A phenylalanine on a helix of the target, flanked by tyrosines and acidic side chains, marks the site where this nanobody is modelled to sit. The target is a histidine kinase dimerization/phospho-acceptor domain-containing protein from Paenibacillus farraposensis. Every structure and binding outcome here is computed rather than measured.

Target sequence: MPTPKGVYEDVFRNMNELSEKLDRHEEERKRLDQMREEWISNVSHDMKTPLASNQGYAEFINDSATDLTAQELQEYTSIIKNKSMYMKDLLDDLNLTMRLRNH

Starting nanobody: QVQLQQSGGGLVQAGGSLRLSCAASGRTSGIDRTGWFRQAPGKEREFVGGINWKRNKTTYADSVRGRFTISRDDAKATVYLQMNSLKPEDTAVYYCATIGKSYDPSYPGYILIWGQGTQVTVSS

Folding the sequences together gives this model.
Amino acid sequence: MPTPKGVYEDVFRNMNELSEKLDRHEEERKRLDQMREEWISNVSHDMKTPLASNQGYAEFINDSATDLTAQELQEYTSIIKNKSMYMKDLLDDLNLTMRLRNH
Amino acid sequence: QVQLQQSGGGLVQAGGSLRLSCAASGRTSGIDRTGWFRQAPGKEREFVGGINWKRNKTTYADSVRGRFTISRDDAKATVYLQMNSLKPEDTAVYYCATIGKSYDPSYPGYILIWGQGTQVTVSS
């Protein structure tokens, strides 16, 4: 197999090095995309529990209001408020991490 | 913590009867309320009926009043939904949920637990 002469050998070597750099950049992009997808999936999973709890308390309040004491109503709505704030904190953390990764 | 296991669903002809069970396990002495809910395909979840354990009081949605009866067995920590005179409109996934005392120090006060759901299908 003939090897490129002098100047052509240098150009060929430089093109191979550029191709390898481009391949590494492409692999890193794919890895970052996969990490982002996994992270979004994890946050979505962590949201299901407080959401199901809030939905349940809302269902009991909406359909059992005449049977609830004023104290029970306040306690249930306080739980909804606190879990909603927790969900907001998870979303804020997601938004911050997304901005950091995009830079 | 409390865990819920549902059973008793299935396929039945219109006018028939089914009894659903919602069995609680774990720390069941702190249960305050149990409710039954249902969700038909393409519809929002709706309240069917419930029981306040402390006051021993049952309530029912208008659509099921007179046909459905809620009872409990304290020894088994189980709530039953007896469904009579079933209609095709009663076809849904039925869920039980409990509100009771939380024993998790991260979440003091109440905790709400959902059952896994059970399918009820009423054929005409």

That phenylalanine is the target's F60, and the binder surrounds it with R33 of CDR1, framework F37, and A97, I99 and L112 of CDR3. Nearby, binder Y110 rests against target Y57, E75, Y76 and I79, while binder R33, R55 and K57 offer positive charge to the acidic patch of target D67 and E72. This nanobody is the first working design. Each candidate is made from the working design and replaces it only if predicted to bind better.

The first candidate carries T34S and G35S in CDR1, and predicted affinity falls steeply. Both original residues only graze target F60, yet with the serines the model cannot place the nanobody reliably, leaving no new contacts to read. Such light contacts do not explain so large a loss.

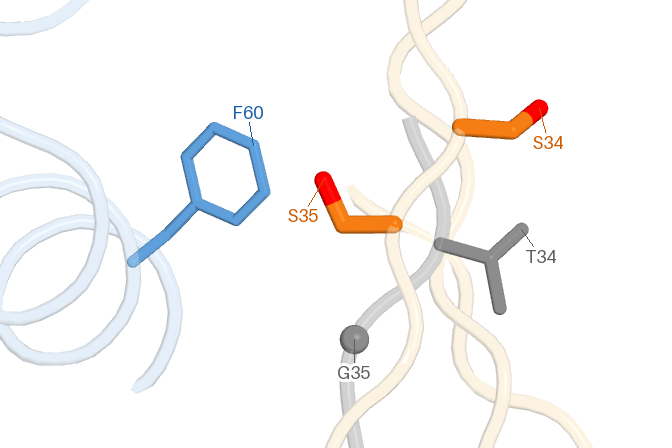
Binder mutations T34S and G35S are shown near target F60, with old side chains in gray, new ones in orange and target residues in blue. These views use one predicted model apiece and draw its polar contacts as dashes; the description keeps to bonds found in a majority of the models.

Combining R33L in CDR1 with I99L and I111D in CDR3 is predicted to diminish binding greatly. Binder R33 forms salt bridges with target D67 and E72 and hydrogen bonds to Y76 and the D67 backbone, all beyond a leucine side chain. Binder I99 nestles among target Y57, F60 and Y76, whereas I111 just brushes Y57. No dependable complex emerges; the lost salt bridges are a plausible cause, though any of the mutations could contribute.

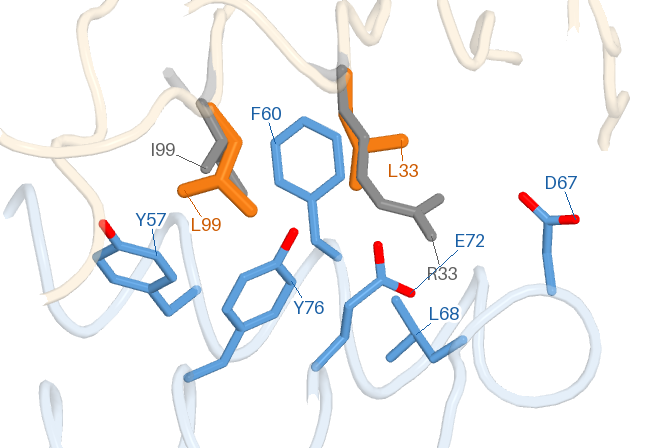
R33L and I99L are overlaid on the working design's pose, with target Y57, F60, D67, E72 and Y76.

With G35L, I99M and I111Y, computed binding goes down sharply. The original residues lie on or beside the aromatic surface of target Y57 and F60. Added bulk at binder positions 35 and 111 may crowd it, or flexible methionine may fit less snugly than isoleucine, but the modelled complex is too uncertain to tell.

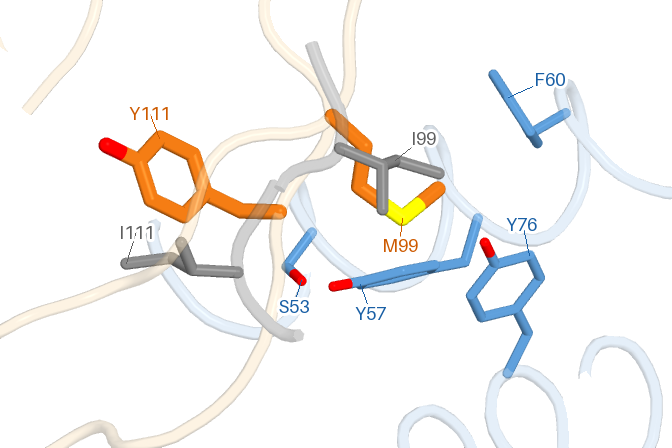
I99M and I111Y appear beside target S53, Y57, F60 and Y76.

The candidate with I99L and S106W, both in CDR3, is a much poorer predicted binder. Binder S106 has no lasting contact to lose, and leucine keeps the greasy character of I99 while moving its branch point. Since the nanobody no longer settles into a clear position, either the target's aromatic cluster is sensitive to shape, or tryptophan disturbs the loop, or perhaps both.

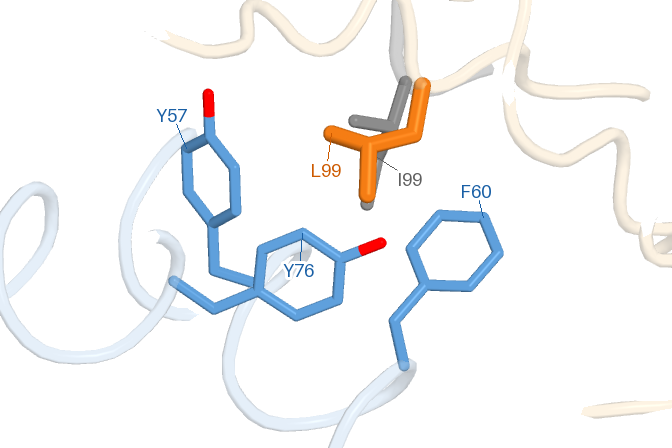
I99L is shown among target Y57, F60 and Y76.

Next, K57R in CDR2 joins I99L and I111D, and predicted affinity falls a long way. Arginine could in principle preserve the salt bridge from binder K57 to target D67, although there is no trustworthy structure to check. Binder R33 is intact this time, so suspicion shifts toward the reshaped position 99 and the new negative charge beside target Y57.

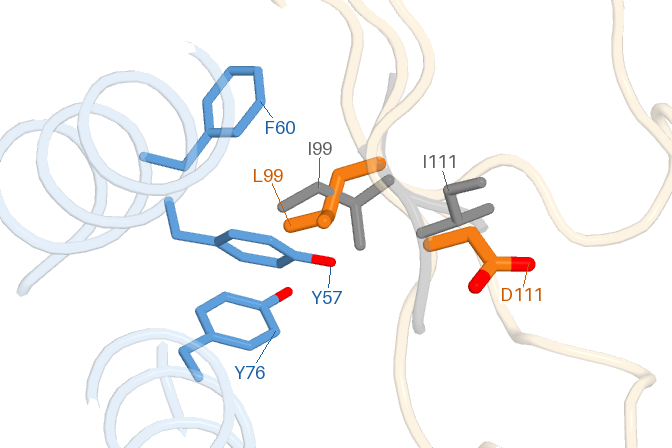
I99L and I111D are drawn with target Y57, F60 and Y76.

N52F in CDR2, with A97N and L112T in CDR3, leaves the nanobody far less likely to bind, by the model. Binder N52 only skims target D67 and E72, but A97 touches F60, and L112 covers G56, Y57 and F60. The replacements yield no credible arrangement. Polar groups are costly to bury without hydrogen-bond partners, which may count against asparagine and threonine here.

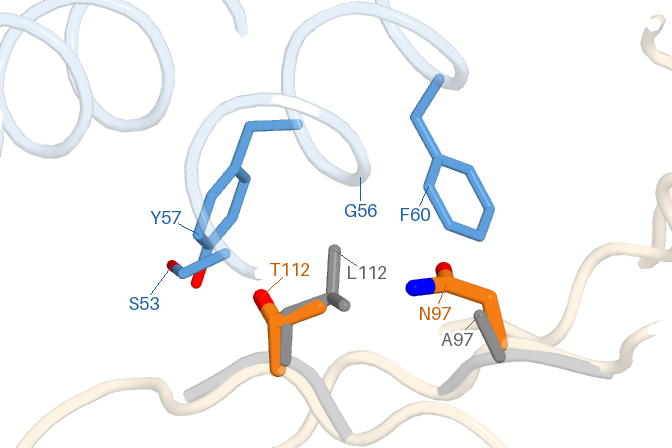
A97N and L112T are superimposed on the working design's pose, near target S53, G56, Y57 and F60.

When R33H, T34I and I99K come together, computed binding goes down heavily. Histidine is shorter than arginine and mostly neutral, so it is unlikely to keep the salt bridges to target D67 and E72. Lysine brings a charge where binder I99 meets aromatic rings, and T34 has little contact to begin with. With the new placement unresolved, these remain chemical inferences.

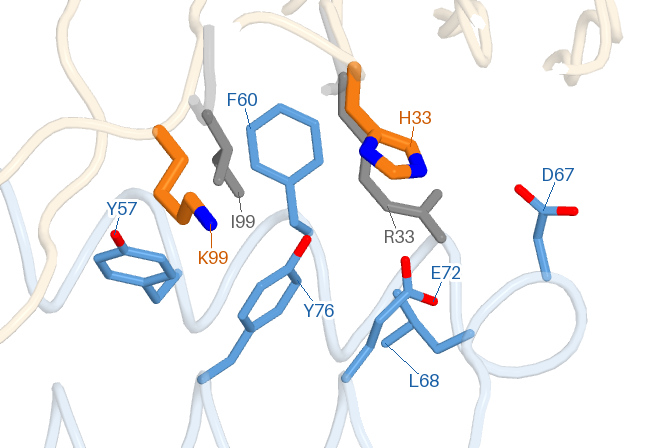
R33H and I99K are set onto the working design's pose, alongside target Y57, F60, D67, E72 and Y76.

The CDR3 pair A97P and Y110D is predicted to diminish binding severely. Binder Y110 spreads its ring over a largely nonpolar patch and hydrogen bonds to target E75, so aspartate would offer less surface and face a like charge. Proline may also distort the strand that holds binder position 97 against target F60. The model finds no convincing way to seat this candidate.

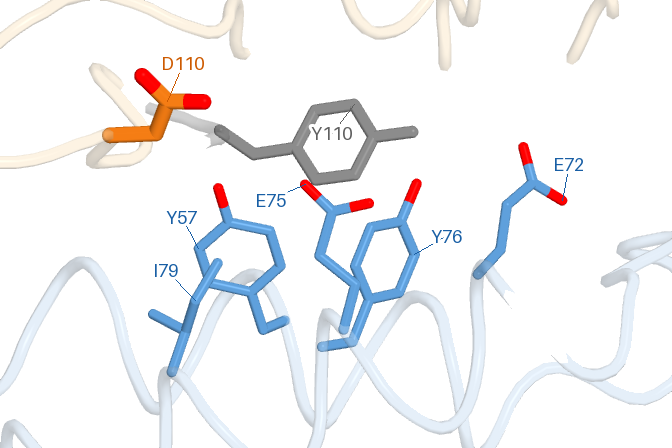
Y110D is shown with target Y57, E72, E75, Y76 and I79.

I99W alone makes a far poorer predicted binder. Isoleucine fits against target Y57, F60 and Y76, whereas tryptophan leaves the complex without a well-defined geometry. Here the loss belongs to a single mutation. The likely lesson is that being hydrophobic is not enough at this position, where the large indole probably lacks room.

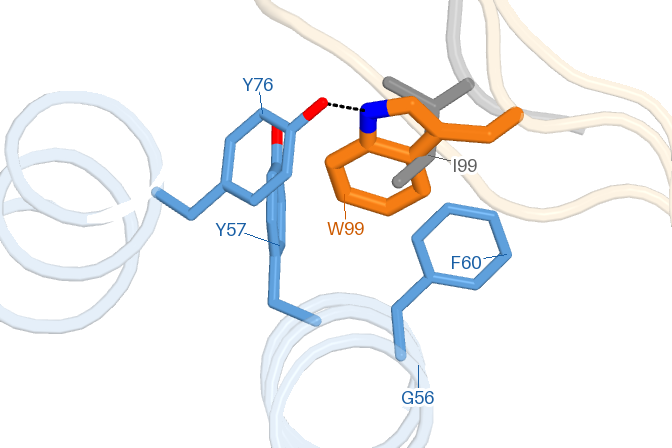
I99W appears next to target G56, Y57, F60 and Y76.

For R33K, G35S and L112I, predicted affinity falls drastically. Lysine keeps the charge of binder R33 but lacks its broad hydrogen-bonding head, and isoleucine changes the shape that L112 presents to target G56 and Y57. G35S again adds a side chain close to target F60. No reliable new contacts identify a culprit, but conservative-looking mutations are evidently not always safe.

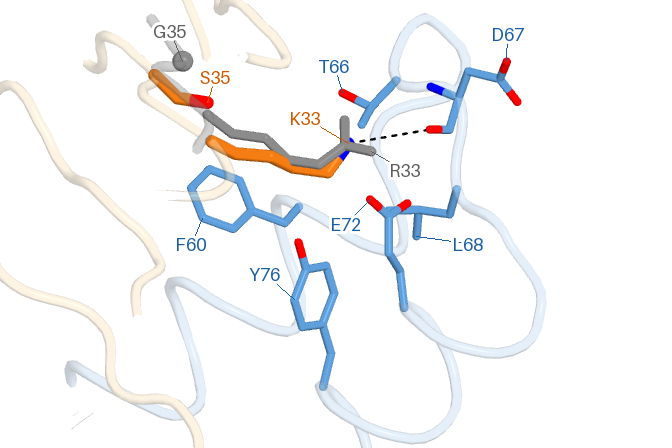
R33K and G35S are pictured with target F60, D67, E72 and Y76.

A candidate bearing R33V, Y110A and L112F is much less likely to bind, by the model. Valine cannot pair with target D67 or E72, alanine gives up most of the surface that meets target Y57 and I79, and phenylalanine adds bulk over target G56. Any of these could be why its position on the target becomes uncertain.

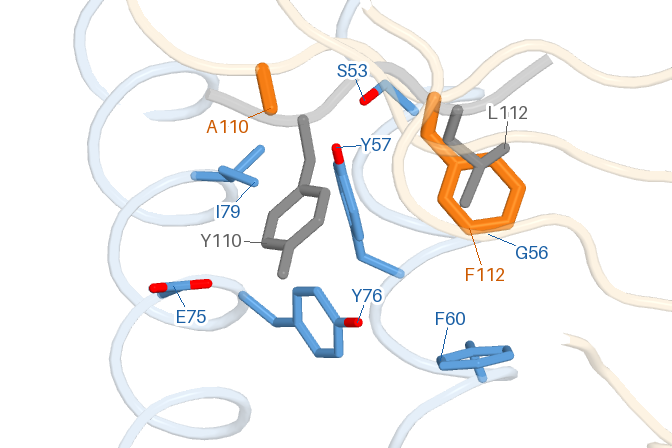
Y110A and L112F are seen beside target G56, Y57, F60, E75 and I79.

Y110R together with L112F sends computed binding far down. Arginine might seem a natural partner for target E75, but the tyrosine it replaces also lies against target Y57, Y76 and I79, which may favor an uncharged neighbour. Alternatively, a rigid ring may not fit where binder L112 hugs the helix. The model offers no firm structure to separate these ideas.

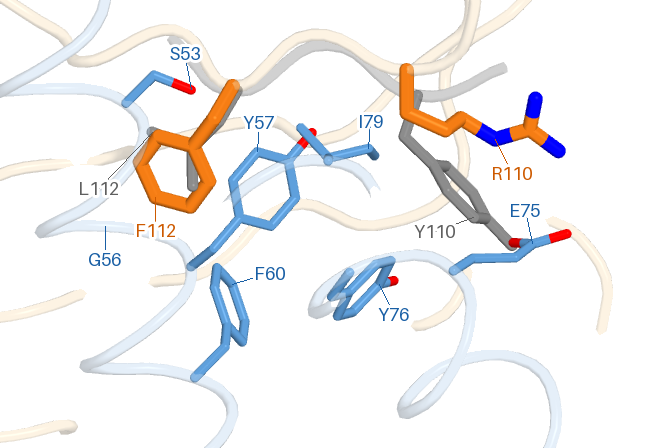
Y110R and L112F are displayed with target G56, Y57, F60, E75 and I79.

The combination of R33K, I99L and Y110Q is predicted to diminish binding by a wide margin. It alters the contacts with both the target's acidic patch and its aromatic cluster, and no clear binding mode remains. Every candidate containing I99L has fared badly, which is suggestive, although that mutation never appears alone.

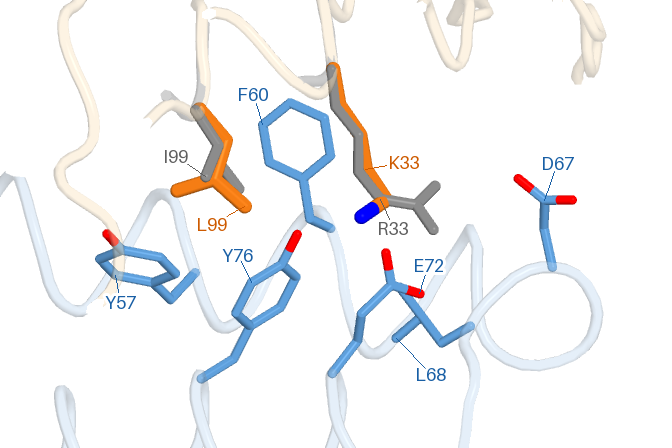
R33K and I99L are shown amid target Y57, F60, D67, E72 and Y76.

With Y110I alone, predicted affinity rises. Isoleucine keeps contact with target Y57, E75, Y76 and I79 while giving up the hydrogen bond to E75. The backbone hydrogen bond to target Y57 now comes from binder L112 instead of position 110. Nonpolar fit therefore seems to matter more here than the tyrosine hydroxyl, consistent with the results for aspartate, alanine, arginine and glutamine, though those came with other mutations. Y110I enters the working design.

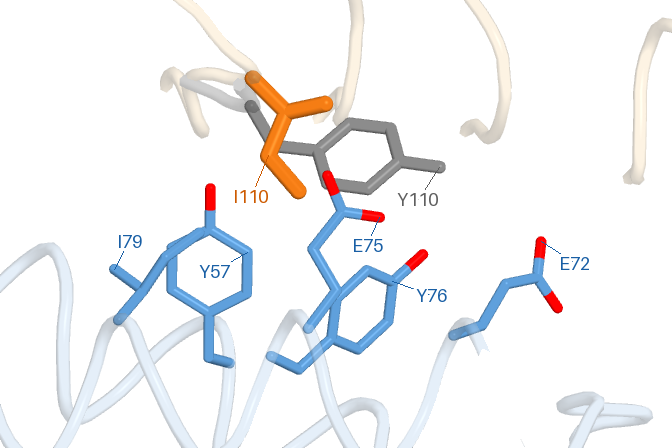
Y110I is drawn against target Y57, E72, E75, Y76 and I79.

Adding K57R, A97I and I111F is predicted to boost binding. Binder K57 only just reaches target D67 in the working design, whereas R57 forms a salt bridge with it. Binder I97 keeps alanine's contact with target F60 and extends to E59, while F111, like the isoleucine before it, merely brushes target Y57.

Elsewhere, binder R45 gains a salt bridge to target E59, binder R33 settles against E72, and binder F47 meets A65. Binder D32 is no longer close to the like-charged E72. In exchange, binder I110 loses contact with target Y76 and L112 loses its backbone hydrogen bond. Fuller packing and better charge pairing plausibly outweigh those losses, but no one mutation can take the credit. All three are carried forward.

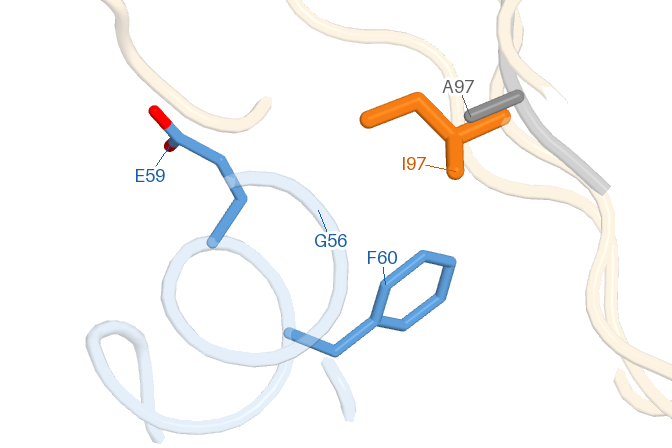
A97I is shown facing target G56, E59 and F60.

D32E in CDR1 and K101R in CDR3 give a better predicted binder. Neither original residue holds a steady contact with the target. Now binder R101 forms a salt bridge with target E75, while E32 comes near the like charge of target E72. The new bridge is the likelier source of the gain, although the mutations are not tested apart. Both join the working design.

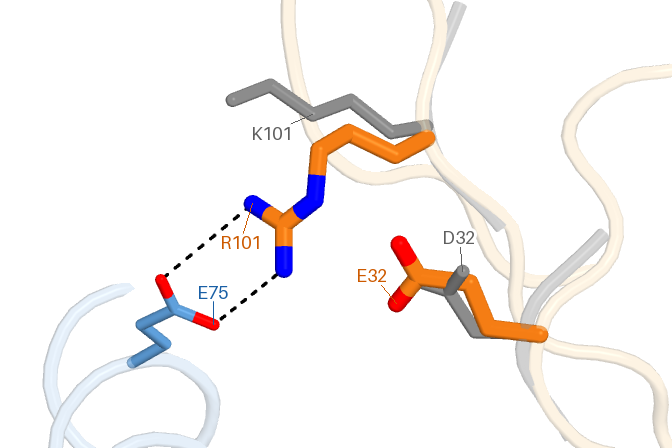
D32E and K101R are pictured with target E75.

With R101N and L112Y in CDR3, computed binding goes down steeply. Neutral asparagine cannot keep the salt bridge to target E75, and tyrosine may be too large where binder L112 lies over target G56 and Y57. The model cannot position this candidate with any assurance, so the blame stays shared and the working design is unchanged.

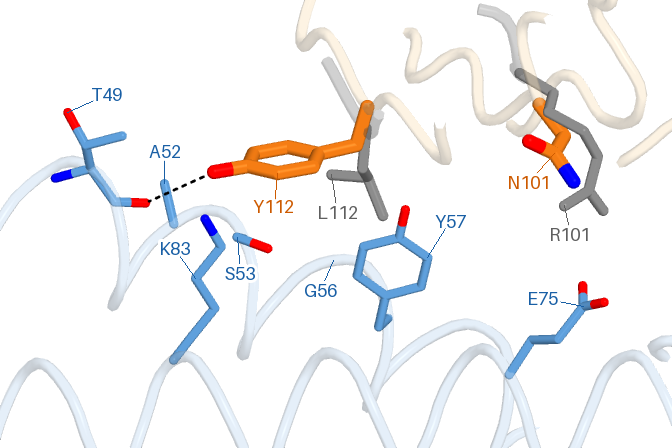
R101N and L112Y appear with target A52, S53, G56, Y57 and E75.

The best design overall thus carries D32E, K57R, A97I, K101R, Y110I and I111F. It is a far better predicted binder than the starting nanobody, though confidence in its modelled interface is only moderate.

Final nanobody: QVQLQQSGGGLVQAGGSLRLSCAASGRTSGIERTGWFRQAPGKEREFVGGINWKRNRTTYADSVRGRFTISRDDAKATVYLQMNSLKPEDTAVYYCITIGRSYDPSYPGIFLIWGQGTQVTVSS

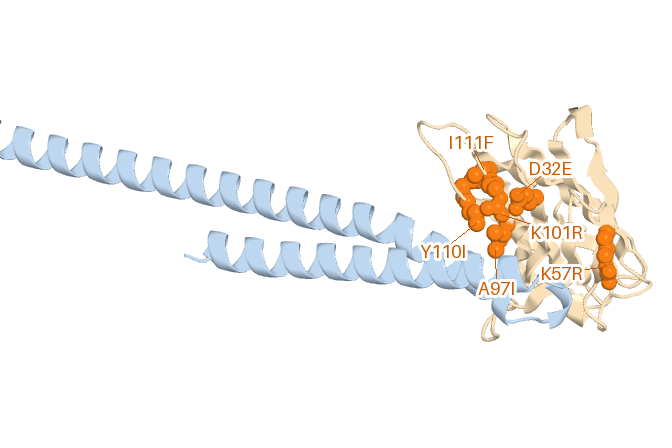
The whole final complex is shown with the target in pale blue, the binder in pale orange and the side chains that differ from the start as orange spheres.

The predictions favor a binder that covers the target's Y57 and F60 surface with medium-sized aliphatic side chains: isoleucine at binder positions 97, 99 and 110, and leucine at 112. Framework aromatics extend that core, with binder F37 on target E59 and F60, F47 on D63, A65 and T66, and W114 on A52, Q55 and G56. Around the core, the predictions favor arginines facing the target's acids: binder R33 with E72, R45 with E59, R57 with D67 and R101 with E75.

The clearest thing to avoid is tryptophan at binder position 99. With less certainty, because the mutations came in groups, the predictions also disfavor other replacements of I99, replacing R33, G35 or L112, putting asparagine or proline at 97, and putting a charged, tiny or strongly polar side chain at 110. By the model, this target wants a closely fitted hydrophobic centre, without excess bulk, edged by positive charges that reach its acidic rim.